Mutating a minibinder against 3-dehydroquinate dehydratase

The target, 3-dehydroquinate dehydratase: MKTVTVLNGPNLNMLGLRQPHIYGAATLDDVESLCAETALELGLGIDFRQSNIEGELVSWIQECRGRSSGIIINPAAYTTTSIAILDALLIADQPVIEVHITNIHRREEFRQHSYVSKVATGVICGLGVAGYALALRAMAGILADQQEDDE

The starting binder, 92 residues long: GVTIAVNVQFDLRAPLSTIIVEAEDKDGREYAVVVKIRAPNEKGEVPVRFRIYRKNPKTGKYRKVATINATVKPKDGETIEFVLKFEDPDNQ

Co-folded model of the target and the binder:
């Protein structure tokens, strides 16, 4: 069973409690449940984590090298600021899918530029928490294609 | 009832952590266990929730059969074996 690491940046631990008219009523626990059930359906393992601390996310991304097969990341506020996360994702040497609950391209200008997108295989934004499940399905396809190339 | 064992390694720096662990019972029935690990409280106690899914051997699909809650006081990096006992209605 291949494992996909799902990482969540700052303030996502408060999902569903603040600004539900922007982010919806789903909690991070609901996102976790959705990811676990989607991963089971796809025959994937998951490692689902959240941190408000940039350095902790960096260290976890480094640990993915040689331990997980792909990374799904919602970097939250670190989207626009973190070269450290970008560099860590390059070190992890595996497919990356970037997820945002909202469509960041319809929000404030300062939210519209992503360092993570420079290394991500793909970006899913604006589809709510369902974007996480879609990312897992896309990752399953990416990993299946890699198995064929490793013949 | 059904008995399975799962091993969980604790990373106490991850305040919300969820993993999937595969297990079998004594008769070779396959289960997947979704383990949710919460942050330690002030006493170092960690709530852990096990959601147990049975794999249908004919279709490969999973159905939820049990939820078990536990509290443990692990050291960071410690692996604990949990022996989970539950009822699976399809086992009679």
């Amino acid at each position: 069973m291949k494992t996909v690491t799902v990482l969540n940046g700052p303030n996502l631990n408060m999902l569903g409690l603040r600004q539900p008219h922007i982010y919806g009523a789903a909690t991070l626990d609901d996102v976790e449940s959705l990811c676990a059930e989607t991963a089971l359906e796809l025959g994937l393992g998951i490692d689902f984590r959240q941190s408000n601390i940039e350095g902790e996310l960096v260290s976890w991304i480094q640990e993915c090298r040689g331990r997980s097969s792909g990374i799904i990341i919602n970097p939250a506020a670190y989207t626009t600021t973190s070269i450290a996360i970008l560099d860590a994702l390059l070190i992890a040497d595996q497919p990356v899918i970037e997820v945002h609950i909202t469509n960041i391209h319809r929000r404030e200008e300062f939210r519209q530029h992503s360092y993570v997108s420079k290394v991500a295989t793909g970006v899913i934004c604006g589809l709510g928490v369902a974007g996480y499940a879609l990312a897992l399905r896309a990752m399953a396809g990416i990993l299946a294609d890699q198995q064929e190339d490793d013949e | 009832g059904v008995t399975i064992a799962v091993n969980v390694q604790f990373d106490l720096r991850a305040p919300l952590s969820t993993i999937i662990v595969e297990a079998e019972d004594k008769d070779g029935r396959e289960y997947a266990v979704v383990v949710k690990i919460r942050a330690p409280n002030e006493k170092g106690e960690v709530p852990v929730r096990f959601r147990i899914y049975r794999k249908n051997p004919k279709t490969g699909k999973y159905r939820k059969v049990a939820t078990i809650n536990a509290t443990v006081k692990p050291k960071d990096g410690e692996t604990i074996e949990f022996v989970l006992k539950f009822e699976d209605p399809d086992n009679q």

The site centers on a target strand, Gly45 to Gln50, which pairs with the binder's second strand. Beside it, a target helix presents acidic Asp29, Glu32 and Glu37 along with hydrophobic Leu28 and Leu40. All structures and outcomes here are computed rather than measured, so real binding may differ.

Each candidate mutates the baseline, meaning the best binder so far.

1. Arg51 to Lys comes with Tyr53 to Asp, both on the binder's fourth strand. The arginine hydrogen-bonds to target Ser33, while the tyrosine bonds to target Glu37 and rests against Leu40. Gain, loss, or wash? Prediction: Loss. No reliable bound arrangement emerges. Placing aspartate near an acidic helix may hurt, but the two mutations cannot be separated here.

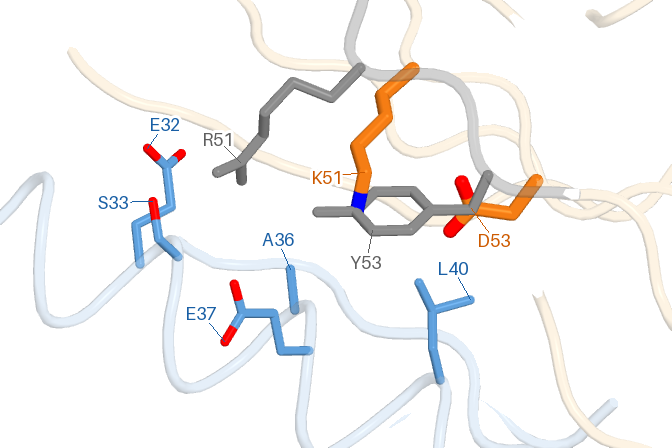
Arg51 to Lys and Tyr53 to Asp near target Ser33, Glu37 and Leu40, with old side chains gray, new ones orange and target residues blue. Each close-up shows one of several predicted models, with close polar atoms joined by dashes; only those that persist from model to model count as bonds in the text.

2. Thr18 to Gln changes a second-strand residue that hydrogen-bonds to target Glu32 and pairs with the backbone of Phe48. Is binding better or worse than the baseline's? Prediction: Worse. The binder shifts, and the glutamine lies against target Ile46 and Asp47 without either bond. Short, branched threonine probably helps keep the strands aligned.

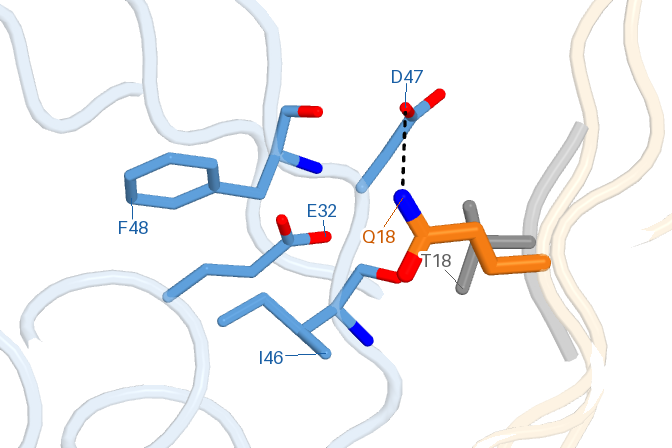
Thr18 to Gln near target Glu32, Ile46, Asp47 and Phe48, with the old binder overlaid on the new pose.

3. Ala32 to Ser and Tyr62 to Glu alter the third and fifth strands, where the alanine grazes target Leu40 and the tyrosine presses against it. Is binding gained or reduced? Prediction: Reduced. The binder's placement becomes uncertain, plausibly because these polar replacements cover a leucine poorly.

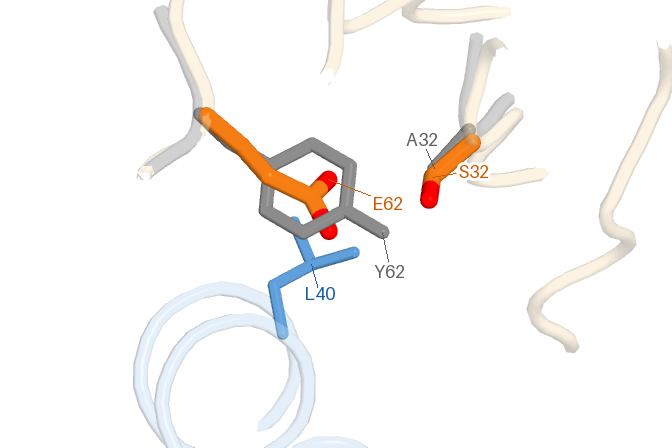
Ala32 to Ser and Tyr62 to Glu around target Leu40.

4. Arg13 to Lys changes a loop residue salt-bridged to target Glu63, and Thr18 to Asn replaces the partner of target Glu32 and Phe48. Quick check: gain, loss, or wash? Prediction: Loss. The lysine finds no steady partner, and the binder shifts, bringing the asparagine against target Ile46 and Asp47. The resemblance to candidate 2 suggests that losing threonine contributes.

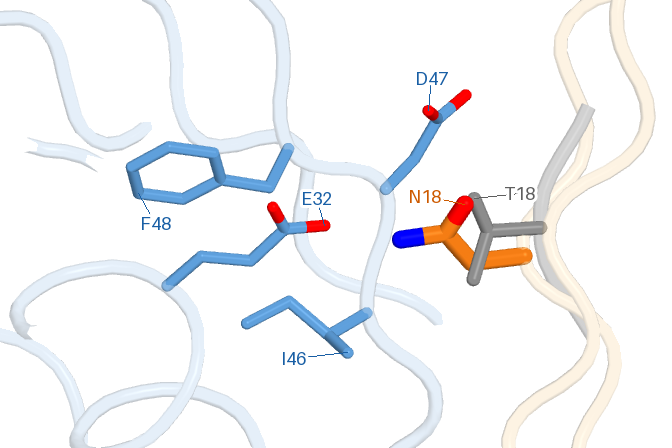
Thr18 to Asn near target Glu32, Ile46, Asp47 and Phe48, with the old binder overlaid on the new pose.

5. Ala32 to Phe enlarges a side chain that only brushes target Leu40. Does that leave binding better or worse? Prediction: Worse. The ring does settle against Leu40, so the contacts don't explain the decline.

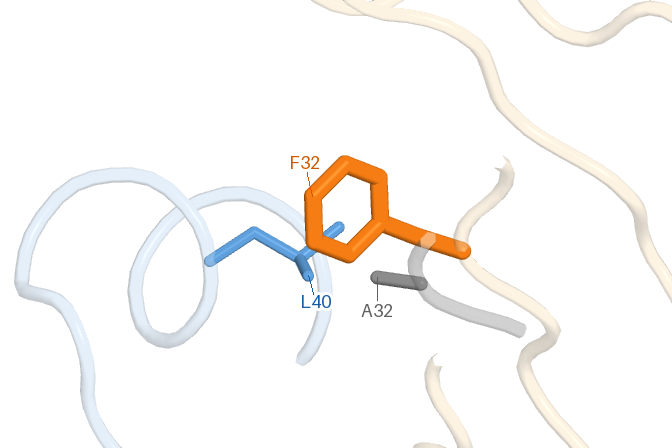
Ala32 to Phe beside target Leu40.

6. Asp25 to Ala removes a second-strand charge that has no lasting contact with the target. Is binding gained or reduced? Prediction: Greatly reduced. The complex has no dependable arrangement. No lost contact accounts for this, though the aspartate may support the binder's own fold.

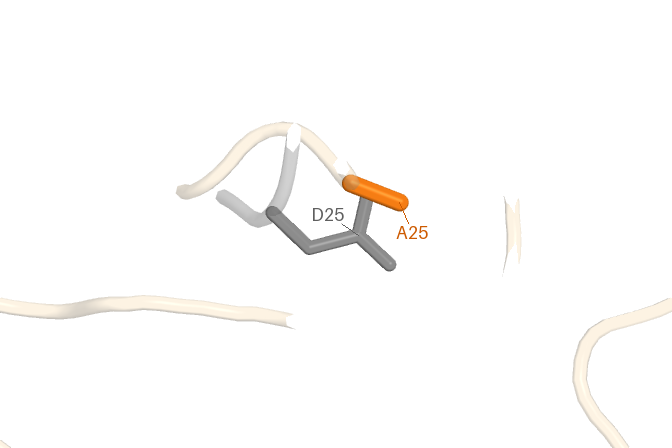
Asp25 to Ala overlaid on the earlier pose, with no target residue close enough to draw.

7. Tyr62 to Glu, now alone, replaces a ring lying against target Leu40. Gain, loss, or wash? Prediction: Loss. Where the binder sits is again unclear. This mutation is unfavorable even without Ala32 to Ser, probably because it puts charge on a hydrophobic patch.

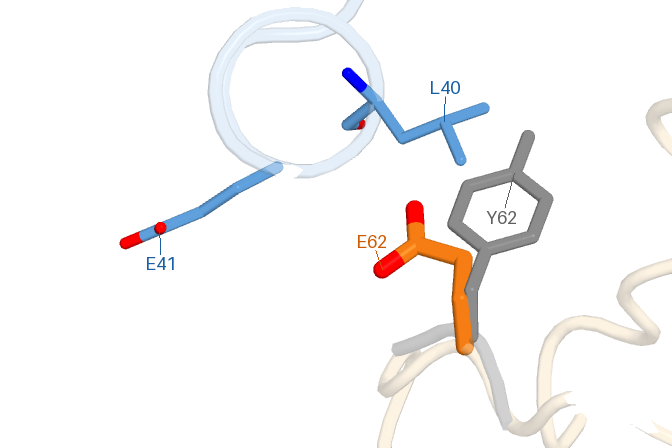
Tyr62 to Glu near target Leu40 and Glu41.

8. Ile19 to Lys adds a positive charge on the second strand, where isoleucine lightly touches target Ile46 and Asp47. Better or worse than the baseline? Prediction: Far worse. Despite the nearby acid, no convincing complex forms. Isoleucine favors strands and may hold this one in shape.

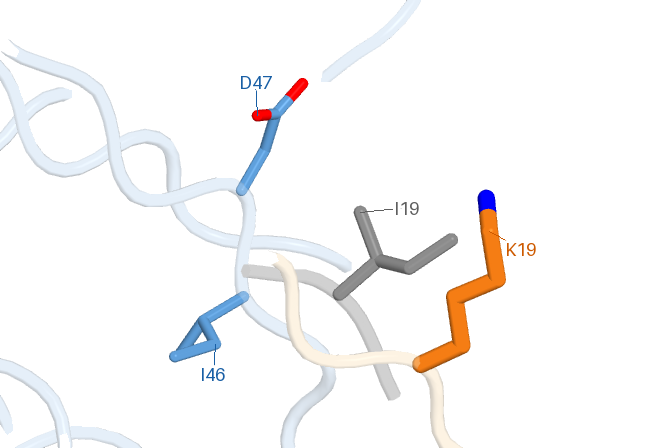
Ile19 to Lys overlaid on the earlier pose, near target Ile46 and Asp47.

9. Ser17 to Arg lengthens a second-strand residue that scarcely reaches target Asp47 and Phe48. Is binding gained or reduced? Prediction: Gained, by a large margin. The arginine forms a salt bridge with target Asp47 and lies along target Arg49 despite their like charges. Binder Ile20 adds a backbone hydrogen bond to target Ile46. The new bridge and longer strand pairing apparently outweigh lost links to target Asp29 and Glu37. This becomes the baseline.

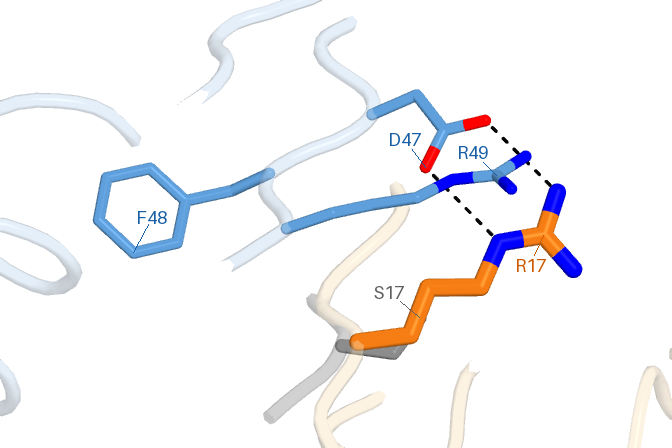
Ser17 to Arg beside target Asp47, Phe48 and Arg49.

10. Arg13 to Met and, on the third strand, Lys36 to Phe replace residues salt-bridged to target Glu63 and Asp29, respectively. Gain, loss, or wash? Prediction: A large loss. The methionine only skims target Glu56 and Trp60, and the phenylalanine hardly meets Glu32 and Ser33. Binder Arg38 gains a bridge to target Glu32, seemingly too little compensation. Either mutation could be responsible.

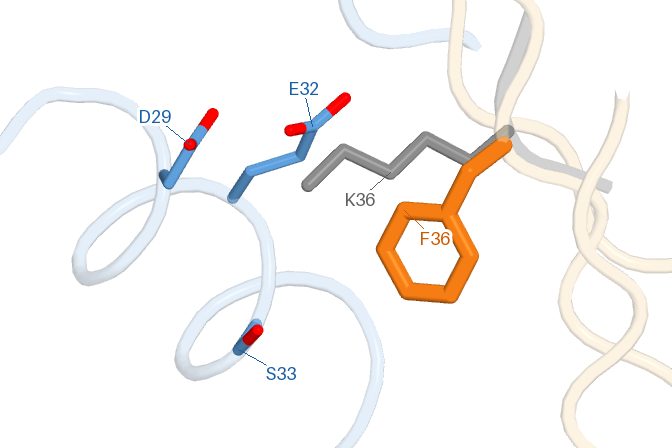
Lys36 to Phe near target Asp29, Glu32 and Ser33.

11. Leu16 to Phe changes a loop residue that, in this baseline, just brushes target Phe48 and Arg49. Does binding come out better or worse? Prediction: Better. The ring nestles against target Leu28 and Asp29, while binder Asp11 picks up bonds to target Arg49 and Trp60. The broader side chain likely fills this space more fully. Phe16 joins Arg17 in the baseline.

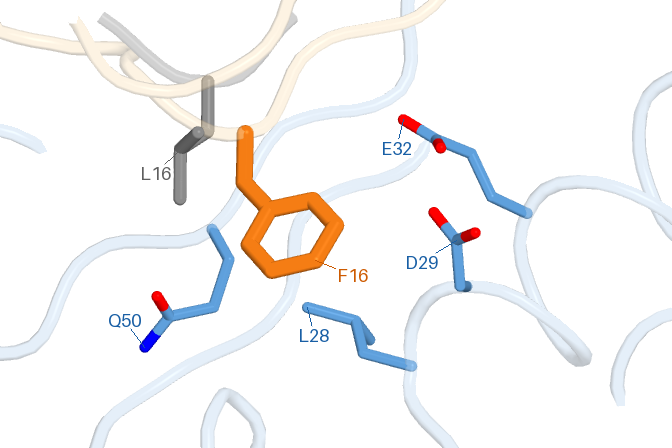
Leu16 to Phe among target Leu28, Asp29, Glu32 and Gln50.

12. Tyr53 to Val shrinks a residue resting on target Leu40. Is binding gained or reduced? Prediction: Neither; it is about unchanged. Valine keeps that contact, suggesting that a smaller hydrophobic group suffices. The baseline retains tyrosine.

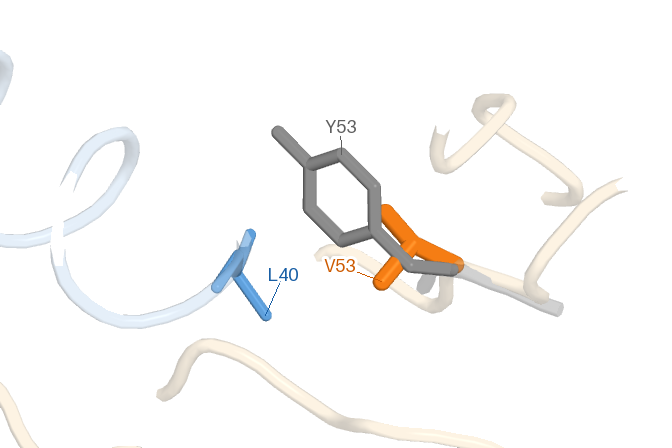
Tyr53 to Val beside target Leu40.

13. Phe16 to Lys and Tyr62 to Leu replace two rings, the first against target Leu28 and Asp29, the second against Leu40. Gain, loss, or wash? Prediction: A large loss. Leucine still reaches target Leu40, but lysine merely grazes Phe48, and binder Asp11 loses its bonds to target Arg49 and Trp60. That hints at position 16, although neither mutation is tested alone.

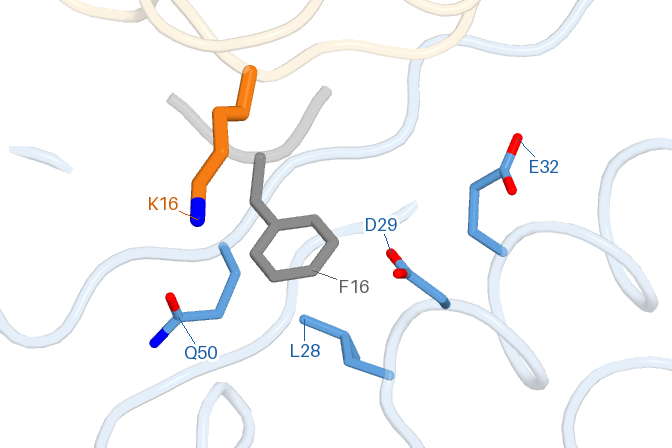
Phe16 to Lys among target Leu28, Asp29, Glu32 and Gln50.

14. Ile20 to Thr comes with Arg49 to Lys on the binder's fourth strand. The isoleucine touches target Met1, Leu40 and Gly45 and pairs with Ile46; the arginine now has no steady target partner. Better or worse than the baseline? Prediction: Better. Threonine keeps the pairing and adds a hydrogen bond to the backbone of target Ile46, while the lysine stays unengaged. Binder Arg51 gains a bridge to target Glu32 and binder Tyr62 reaches target Met1, though the bond to target Trp60 goes. The added backbone contact may secure the strand, but credit belongs to the pair, and both carry forward.

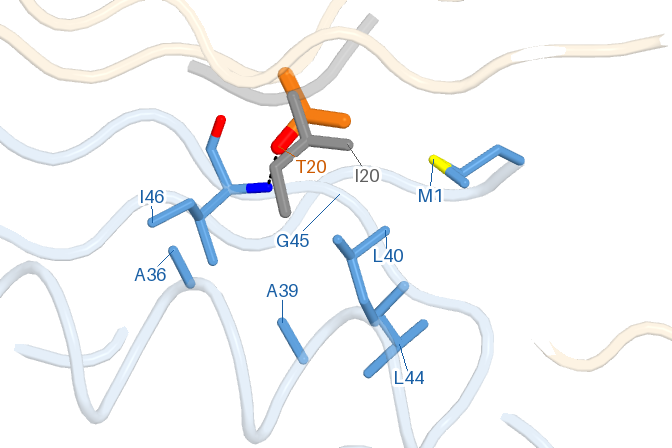
Ile20 to Thr near target Met1, Leu40, Gly45 and Ile46.

15. Arg13 to Lys keeps the charge on a loop residue that now only skims target Glu56. Is binding gained or reduced? Prediction: Neither; it looks about equal. Lysine makes the same glancing contact, so probably little is at stake. The baseline stands.

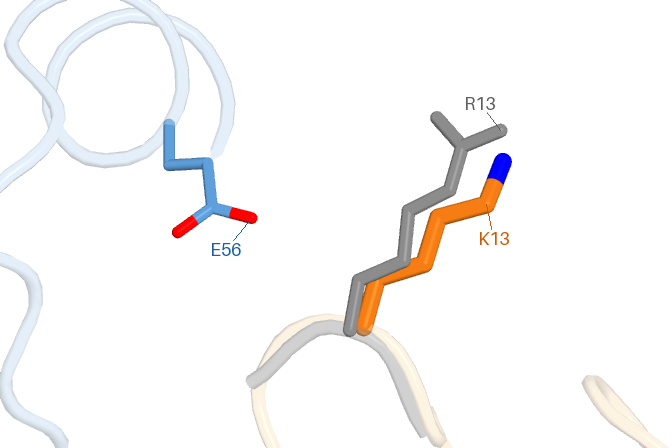
Arg13 to Lys near target Glu56.

16. Arg13 to Tyr trades that charge, at the fringe of target Glu56, for an aromatic ring. Gain, loss, or wash? Prediction: Wash. Tyrosine is just as loosely engaged, suggesting that this position matters little in this baseline. Arginine stays.

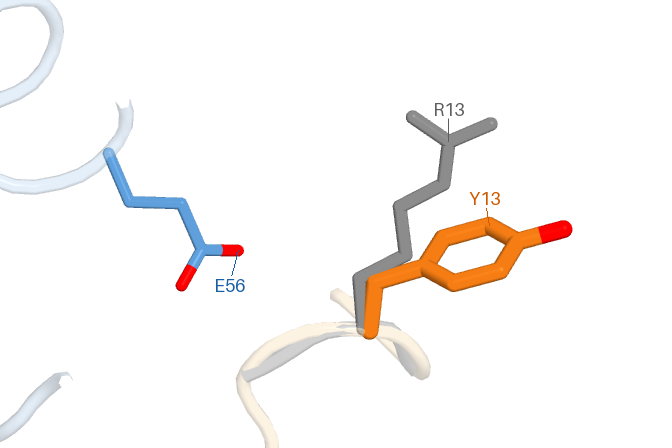
Arg13 to Tyr near target Glu56.

The best design is candidate 14, carrying Leu16 to Phe, Ser17 to Arg, Ile20 to Thr and Arg49 to Lys. It is predicted to bind far better than the start, through a confidently modelled interface.

Its sequence: GVTIAVNVQFDLRAPFRTITVEAEDKDGREYAVVVKIRAPNEKGEVPVKFRIYRKNPKTGKYRKVATINATVKPKDGETIEFVLKFEDPDNQ

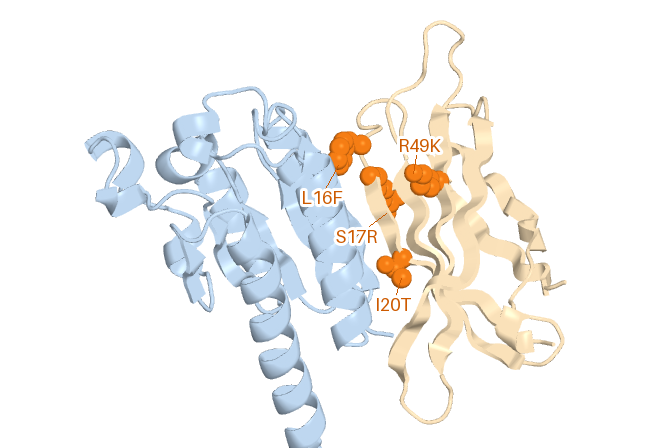
The final complex, with the target pale blue, the binder pale orange and side chains that differ from the start as orange spheres.

What does this target want? The predictions favor a binder strand paired with the backbone of target Ile46 and Phe48. Along it, they prefer a long, positive Arg17 reaching target Asp47, followed by branched, strand-friendly Thr18, Ile19 and Thr20, the last tested only alongside binder Lys49.

Around that strand, they favor aromatic Phe16 against target Leu28 and Phe48, and hydrophobic cover for target Leu40 from binder positions 53 and 62. In the best model, the binder's positive Lys36, Arg38 and Arg51 meet target Asp29 and Glu32, and its Ala14 rests on target Trp60.

The predictions argue against acids facing target Leu40, amide side chains at binder position 18, lysine at 19 and phenylalanine at 32. They also favor keeping binder Asp25, even though it makes no steady contact with the target.